Scientist: The target is a bacterial thioredoxin domain-containing protein.

Target sequence: MPSGAILMETVWICSAAMARTASTMLALGTPLPAFRLARVNGDKVNGVQVKADTFASTDFEQKPILLMVLCAHCPFVKHIEPEITRLENDFASQVQFVGLSSNSLITHPQDGPAQLAEQAQRHGWAFPYLLDDQQVLAKSLQAACTPEFYLFSQDSKDSSPTLQYRGQLDSSRPGNNQPLNGSDLRAALNAVLTGTSVSQKQVASVGCNVKWNPGQEPEWFG

Starting minibinder: MTQEELVRRFFELATPEEVADMVDFFRSLRYGEDLPEEAFDRAMLTLWEALQRYGAKLGLSAGELLDEIYEFFQSGDDESVEAVFDLMEEKAAQ

Predicted complex (target, then binder):
Amino acid sequence: MPSGAILMETVWICSAAMARTASTMLALGTPLPAFRLARVNGDKVNGVQVKADTFASTDFEQKPILLMVLCAHCPFVKHIEPEITRLENDFASQVQFVGLSSNSLITHPQDGPAQLAEQAQRHGWAFPYLLDDQQVLAKSLQAACTPEFYLFSQDSKDSSPTLQYRGQLDSSRPGNNQPLNGSDLRAALNAVLTGTSVSQKQVASVGCNVKWNPGQEPEWFG
Amino acid sequence: MTQEELVRRFFELATPEEVADMVDFFRSLRYGEDLPEEAFDRAMLTLWEALQRYGAKLGLSAGELLDEIYEFFQSGDDESVEAVFDLMEEKAAQ
């Protein structure tokens, strides 16, 4: 026995930089959720997005569909914006890209539709960038953070698209010196496009938590 | 005006309280240092309001100014970035 000393448990470690929230890792094989949402980067009438300028879950033109949960001001999203542009340039002819922003307009007006439209314009993004202001699509994806990536594809032309990949873009983070090259997501895109198996080693995306409307936080929030 | 000069001018226009709210956020952005969620949320609100208030004086929209500031901290050389952190820390202590 120790000479009269009482052993003390020590609680270690600082909180992570900006509460880094990991993806919930939605189950592979989940069907593409139904949605129809307004584009922030489409045509405007009197400065207001018109309802006819929308994108729906049925509009994917029989391509694999990549949903990206983004925002205008998250440092994790801003860090990867150049690679999102390169991904669109490299894959948009073969993959339907879709961005969505689900951050609460009540608490985070800096992520509002005008700011999202300006973000898309500055980065040359042509893909539909959708306003998920009721947060229904984010909840269907069990989204937790920005950025998140969800790749759906059909097993056959008569089937509904199902989830094949959800995970990080790559291991690059603000301040960590890892190359921003899209390696994890690009591997998944290429596997789907060549009809080969997507890797089972899918690493959760991490980022800022989704900013839920007050009082409507999902069970996985926190 | 160079990107560094623009960023310095922004933090010179900001109040000591505004700079105190933001300095640790930009250290987290540059070096990956820990930042509690409350501090992140406060910094982002303060930053957005400051971008709106001071952007016109600098000839930029809030979004344009944000992009310049983020790029400077993410991609600027260590000497330039640390000089701006020294400015911010001195300002915050006023």
């Amino acid at each position: 026995m120790p000479s009269g000393a009482i052993l003390m448990e020590t609680v270690w470690i600082c909180s992570a930089a900006m509460a880094r929230t990991a993806s919930t890792m939605l189950a592979l094989g989940t069907p593409l959720p139904a949605f129809r949402l307004a584009r922030v980067n489409g045509d405007k009438v009197n400065g207001v997005q018109v309802k006819a300028d929308t994108f729906a879950s049925t509009d994917f033109e029989q391509k694999p569909i990549l949903l990206m949960v983004l925002c205008a001001h998250c440092p994790f999203v801003k860090h990867i914006e150049p690679e999102i542009t390169r991904l669109e340039n490299d894959f948009a002819s073969q993959v339907q890209f879709v961005g969505l922003s689900s951050n609460s307009l009540i608490t985070h007006p800096q992520d509002g539709p005008a700011q999202l439209a300006e973000q898309a314009q500055r980065h040359g993004w042509a893909f539909p960038y959708l306003l998920d202001d009721q947060q229904v699509l984010a909840k269907s994806l069990q989204a937790a953070c920005t950025p998140e990536f969800y790749l759906f594809s059909q097993d056959s032309k008569d089937s509904s698209p199902t989830l094949q990949y959800r995970g990080q873009l790559d291991s690059s983070r603000p301040g960590n010196n890892q190359p921003l090259n899209g390696s994890d997501l690009r591997a998944a895109l290429n596997a789907v496009l060549t009809g080969t198996s997507v890797s089972q080693k899918q690493v959760a995306s991490v980022g800022c938590n989704v900013k839920w409307n007050p009082g409507q936080e999902p069970e996985w929030f926190g | 005006m160079t990107q560094e000069e623009l960023v310095r001018r922004f933090f010179e226009l900001a109040t000591p309280e505004e700079v105190a709210d933001m300095v640790d956020f930009f250290r987290s952005l540059r070096y990956g240092e820990d930042l509690p969620e409350e501090a992140f949320d406060r910094a982002m609100l303060t930053l957005w309001e400051a971008l709106q208030r001071y952007g016109a004086k600098l000839g930029l929209s809030a979004g344009e100014l944000l992009d310049e500031i983020y790029e400077f901290f993410q991609s600027g050389d260590d000497e330039s970035v640390e000089a701006v952190f020294d400015l911010m820390e001195e300002k915050a202590a006023q």

Colleague: All structures and outcomes here are computed predictions, not measurements.

Scientist: Choose one label for S to E at binder position 61: beneficial, detrimental or neutral.

Colleague: Strongly detrimental, as predicted. S61, in a loop, hydrogen-bonds to the target's E118. The variant has no reliable pose, but a longer, negative side chain would plausibly repel that glutamate. S61 stays.

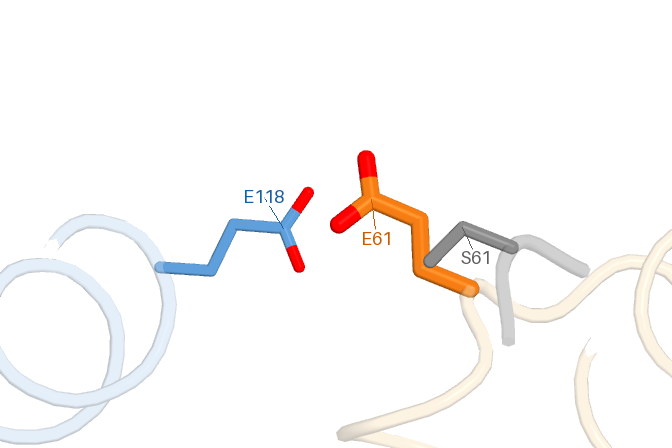
S to E at position 61 near E118, with the old side chain gray, the new one orange and target residues blue. The close-ups each come from a single predicted structure, whose polar contacts are dashed; the text follows the consensus of the predictions, so the two can differ.

Scientist: Suppose G to D at position 32 and D to E at position 41 come in together. What happens to binding?

Colleague: It is predicted to weaken greatly, so both are dropped. Loop residue G32 grazes the target's P174 and G175, while D41 in helix 3 forms a salt bridge with K211. No convincing complex emerges afterwards. Lost loop flexibility or a displaced charge could be responsible.

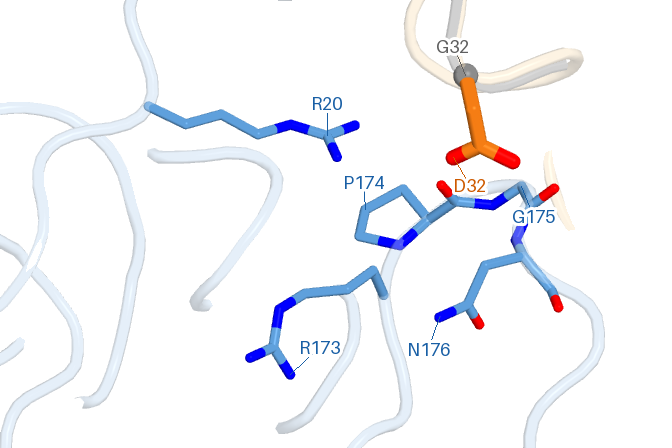
G to D at position 32, overlaid on the earlier pose near target residues R20, P174 and G175.

Scientist: What's the verdict on M to Q at position 44?

Colleague: Favourable: predicted binding improves. M44 in helix 3 rests against the target's H73, whereas glutamine hydrogen-bonds to that residue's backbone. An amide of similar reach probably suits this polar spot better. This becomes the baseline.

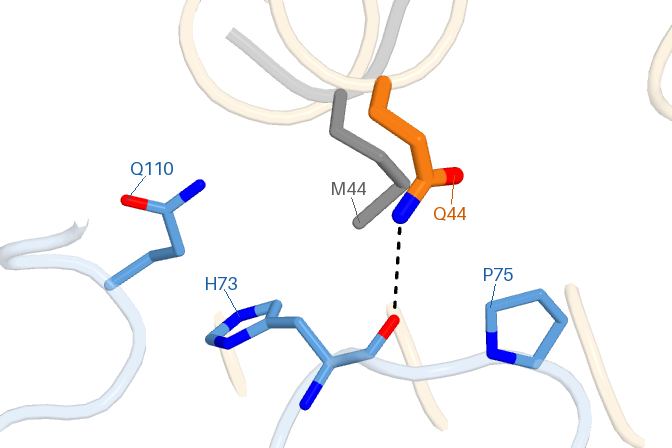
M to Q at position 44, with target residues H73, P75 and Q110.

Scientist: Is Y to M at position 70 harmful or helpful?

Colleague: Harmful, the prediction suggests, so Y70 stays. Both side chains lie against the target's P75 and K78 from helix 4, so the contacts don't explain it. Perhaps a rigid ring fits proline better than a flexible chain does.

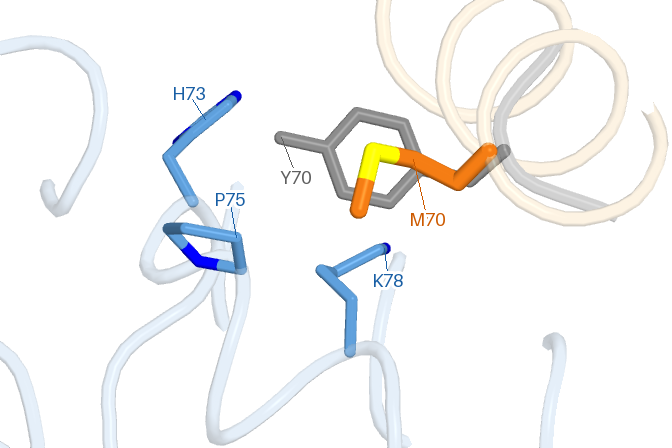
Y to M at position 70, with target residues H73, P75 and K78.

Scientist: Should I expect D to W at position 67 to leave binding intact, or change it?

Colleague: Expect a large change for the worse. D67 in helix 4 makes salt bridges with the target's K78 and R122, despite negative E81 nearby. Tryptophan removes the charge and adds bulk, which may be why the binder can't be placed reliably. The baseline holds.

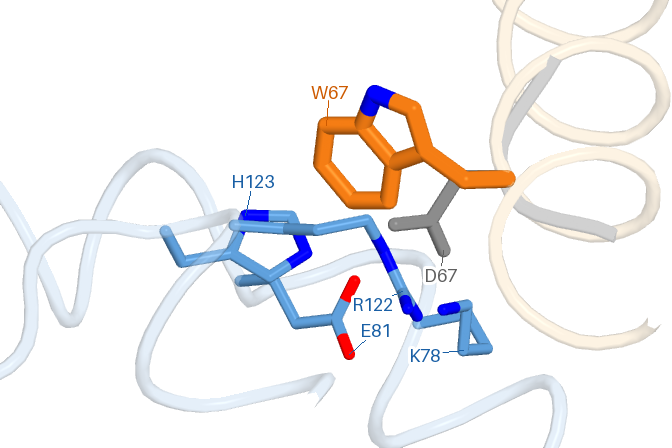
D to W at position 67, overlaid on the earlier pose near target residues K78, E81 and R122.

Scientist: Could you say whether D to Q at position 67 is favourable?

Colleague: No, it is predicted to be very unfavourable, again with no dependable pose. Glutamine is polar and smaller than tryptophan, but cannot form those salt bridges, so bulk alone seems not to be the problem. D67 stays.

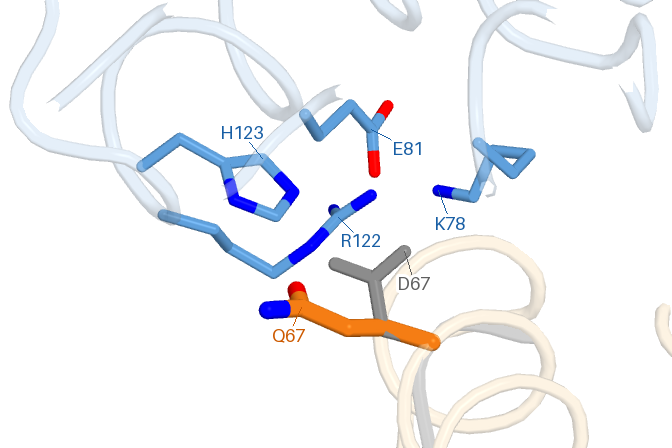
D to Q at position 67, overlaid on the earlier pose near target residues K78, E81 and R122.

Scientist: Which label fits E to Y at position 64?

Colleague: Severely detrimental in the prediction, and discarded. E64 in helix 4 leans on the target's R122, near the like-charged E118. Tyrosine might have eased that repulsion, yet no trustworthy pose results. The ring may fit poorly at this charged edge.

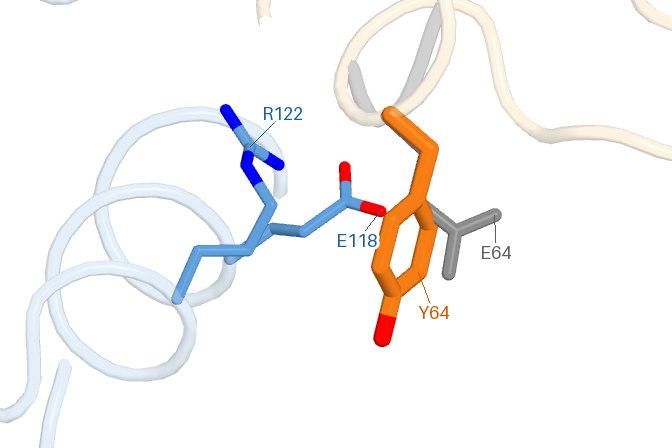
E to Y at position 64, overlaid on the earlier pose near target residues E118 and R122.

Scientist: Suppose a round combines E to D at position 37 with W to F at position 48. What happens?

Colleague: Predicted binding weakens, so neither is kept. Both sit in helix 3. Residue 37 only brushes the target's A19 either way. W48 covers H73, Q110 and Q115, while phenylalanine retains just Q110. The smaller ring is a plausible cause, though it isn't tested alone.

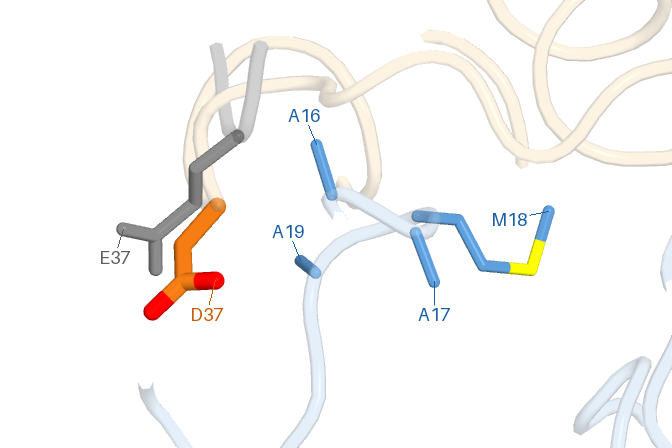
E to D at position 37, with target residues A16 to A19.

Scientist: What's the verdict on D to L at position 34 with E to A at position 37?

Colleague: Neutral: predicted binding is about unchanged, and the baseline stands. Loop residue D34 has no consistent partner, whereas leucine meets the target's A17. Residue 37 still skims A19, and the binder's S28 gains a hydrogen bond to A17's backbone. The added contacts bring no evident net benefit.

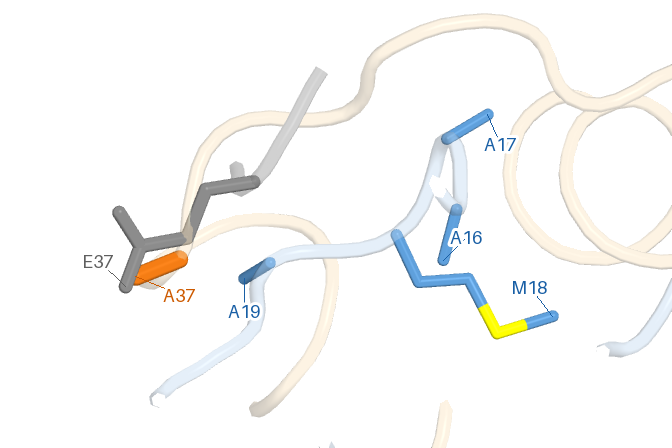
E to A at position 37, with target residues A16 to A19.

Scientist: Is D to L at position 67 harmful or helpful?

Colleague: Very harmful, as modelled, with no credible pose. Leucine branches like aspartate but offers no charge to the target's K78 and R122, again suggesting that the salt bridges matter. It is rejected.

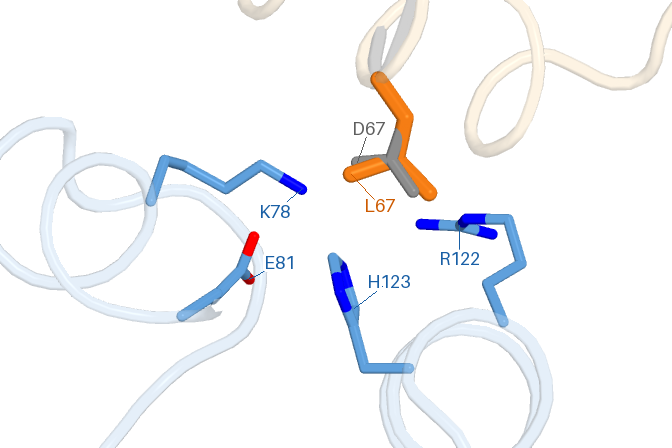
D to L at position 67, overlaid on the earlier pose near target residues K78, E81 and R122.

Scientist: Should L to P at position 29 leave binding intact, or change it?

Colleague: Change it, with a steep predicted decline, so L29 stays. From helix 2, leucine sits against the target's P174 and makes a backbone hydrogen bond with G175. Proline scarcely reaches either; it lacks an amide hydrogen and may distort the helix. The binder's Y31 now meets P174 and its E33 forms a salt bridge with R20, without compensating.

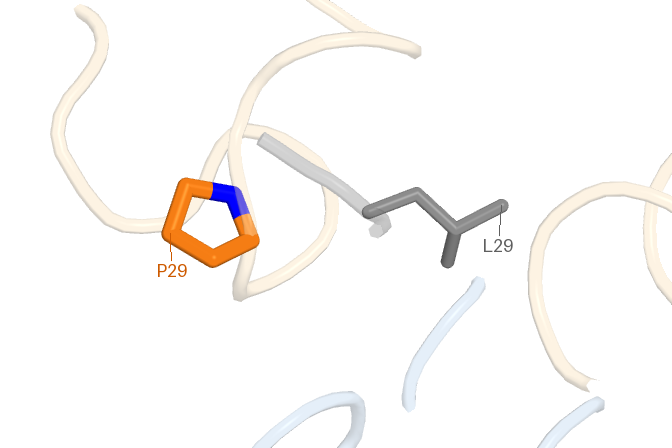
L to P at position 29, with the old binder overlaid on the new pose.

Scientist: Is F to Y at position 25, together with P to M at position 36, a favourable change?

Colleague: Yes, it is predicted to be favourable, and both enter the baseline. Residue 25 in helix 2 stays against the target's P75. In the loop, P36 has no lasting contact, while methionine lightly touches A17 and M18. Nearby, the binder's D34 now meets M18, and its L35 makes a backbone hydrogen bond with A19. Removing proline may let the loop settle, but neither replacement can be credited alone.

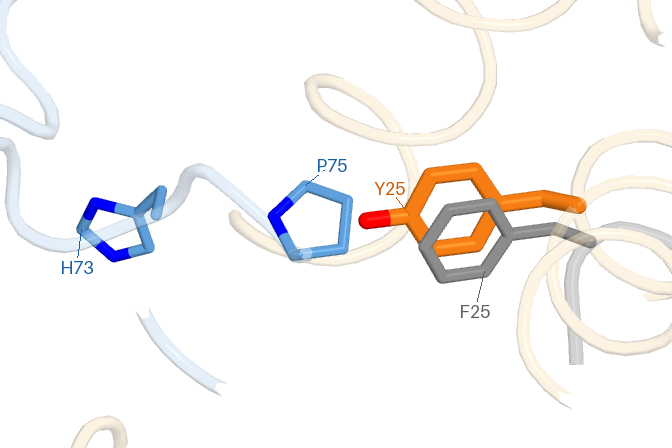
F to Y at position 25, with target residues H73 and P75.

Scientist: Beneficial, detrimental or neutral: Q to N at position 44?

Colleague: Detrimental, by prediction. Asparagine keeps the hydrogen bond to the target's H73 backbone and adds one to Q110, while the binder's G32 backbone gains one to R20. Those contacts don't explain the loss, though the shorter side chain might strain the fit. Q44 stays.

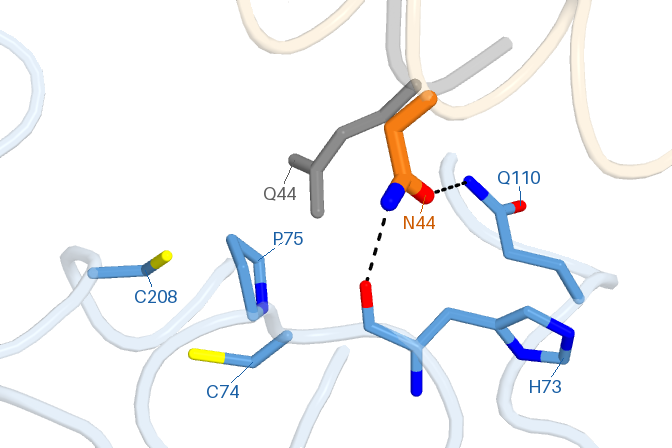
Q to N at position 44, with target residues H73, P75 and Q110.

Scientist: Suppose D to E at position 67 is introduced. What happens to binding?

Colleague: It is expected to weaken sharply, so aspartate stays. The salt bridges to the target's K78 and R122 survive. However, the binder's S61 and Q74 lose hydrogen bonds to E118 and H79 respectively, and its L66 comes off K78. The extra length probably displaces the neighbours, so charge alone seems insufficient.

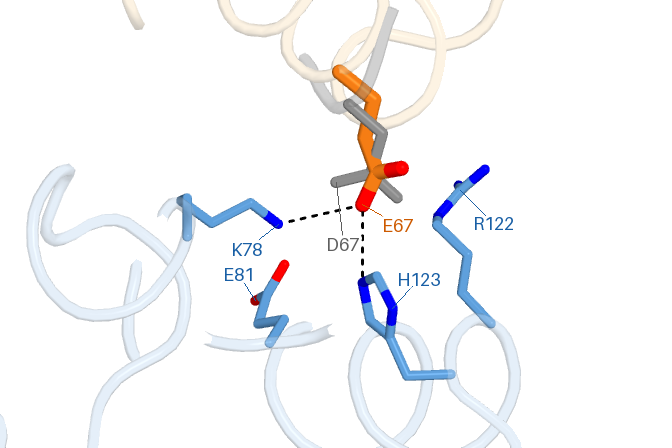
D to E at position 67, with target residues K78, E81 and R122.

Scientist: What's the verdict on E to Y at position 38?

Colleague: Unfavourable, with much weaker predicted binding, and it is dropped. Neither side chain at this helix 3 position steadily touches the target. The binder's L29 loses its backbone hydrogen bond to G175, but the local contacts offer no explanation.

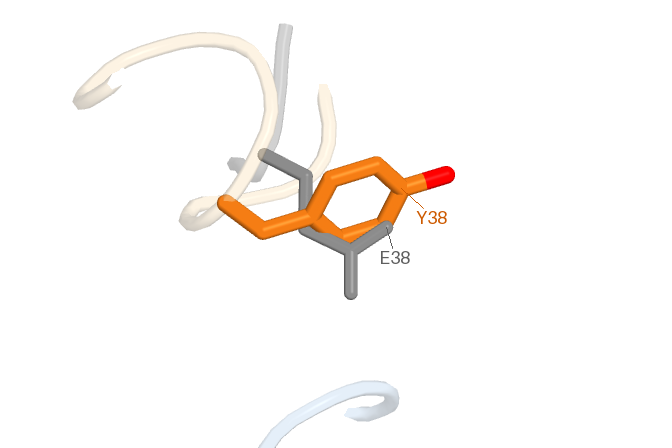
E to Y at binder position 38.

Scientist: Is E to D at position 64 harmful or helpful?

Colleague: Harmful, as computed. In this baseline E64 hardly reaches the target's E118 and R122. Aspartate forms a salt bridge with R122 but also lies close to negative E118. That repulsion might outweigh the gains, which include salt bridges from the binder's D34 to R20 and its E37 to K211. E64 stays.

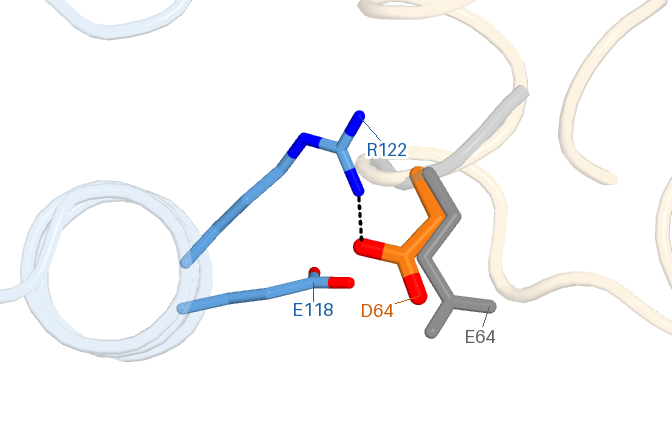
E to D at position 64, with target residues E118 and R122.

Scientist: Should I expect L to E at position 66 to leave binding intact, or change it?

Colleague: Expect a large change for the better, giving a new baseline. L66 in helix 4 rests against the target's H73 and K78. Glutamate still lies along K78, adds a salt bridge to it and hydrogen-bonds to H73, probably a better match for these polar partners. Elsewhere, the binder's S28 gains hydrogen bonds to R20 and its F40 trades C208 for F76, while its L29 and Q44 lose their bonds to the target's backbone.

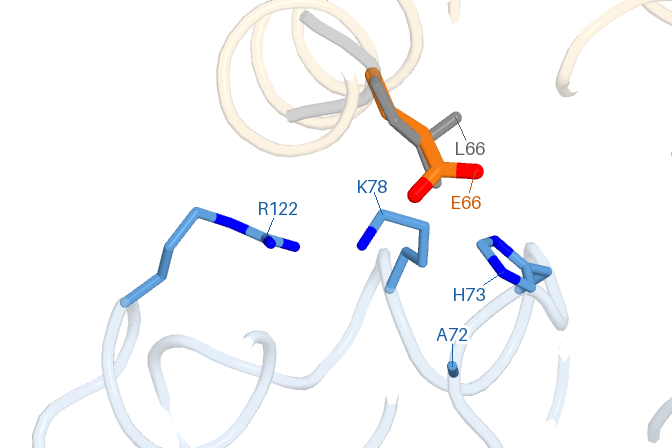
L to E at position 66, with target residues H73, K78 and R122.

Scientist: Could you say whether Q to M at position 44 with E to F at position 66 is favourable?

Colleague: No, it is predicted to be highly unfavourable, and neither is kept. Q44 now only brushes the target around H73, while methionine settles against P75. Phenylalanine touches H73 and K78 but gives up the hydrogen bond and salt bridge. That loss is a likely cause, although the paired replacements and a changed pose prevent firm attribution.

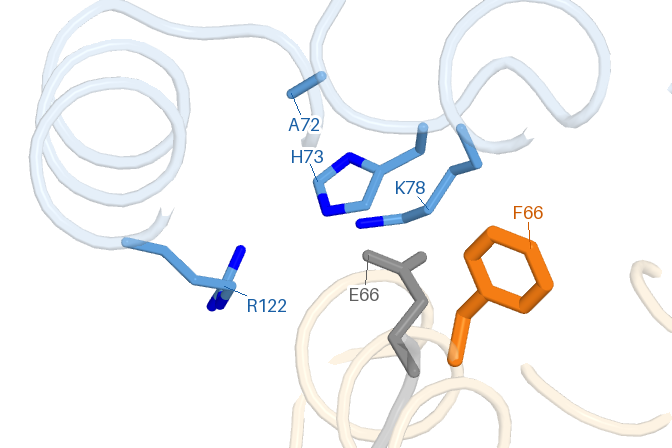
E to F at position 66, with target residues H73, K78 and R122.

Scientist: Which design is best overall?

Colleague: The one carrying F to Y at position 25, P to M at position 36, M to Q at position 44 and L to E at position 66. It is predicted to bind far better than the start, with a confidently modelled interface.

Final sequence: MTQEELVRRFFELATPEEVADMVDYFRSLRYGEDLMEEAFDRAQLTLWEALQRYGAKLGLSAGELEDEIYEFFQSGDDESVEAVFDLMEEKAAQ

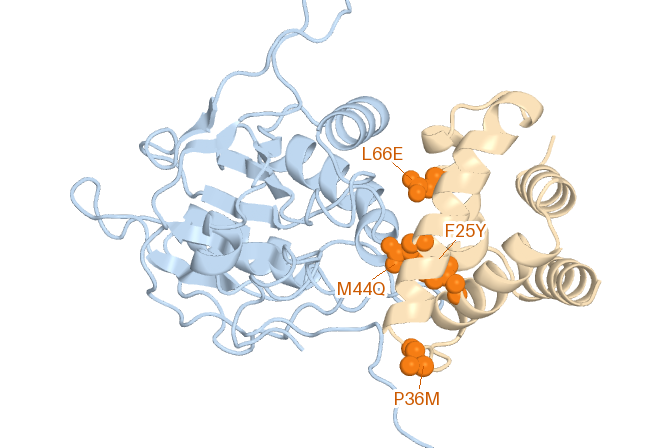
The final complex, with the target pale blue, the binder pale orange and side chains that differ from the start as orange spheres.

Scientist: What does this target want from a binder?

Colleague: The predictions favour precisely placed acids on helix 4: glutamate at 66 for the target's H73 and K78, and aspartate specifically at 67 for K78 and R122. They also favour large aromatics, with the binder's Y70 against P75 and K78, and probably its W48 against H73 and Q110. The binder's Y25, L29 and F40 complete the packing around P75, its S28 hydrogen-bonds to R20, and its residues 34 to 37 follow the target's loop from A16 to M18. Glutamine is preferred at 44, although its hydrogen bond doesn't persist.

They disfavour proline at 29, glutamate at 61, tyrosine at 38, and tyrosine or aspartate at 64. Added contacts alone don't ensure better predicted binding; charge and reach apparently have to fit together.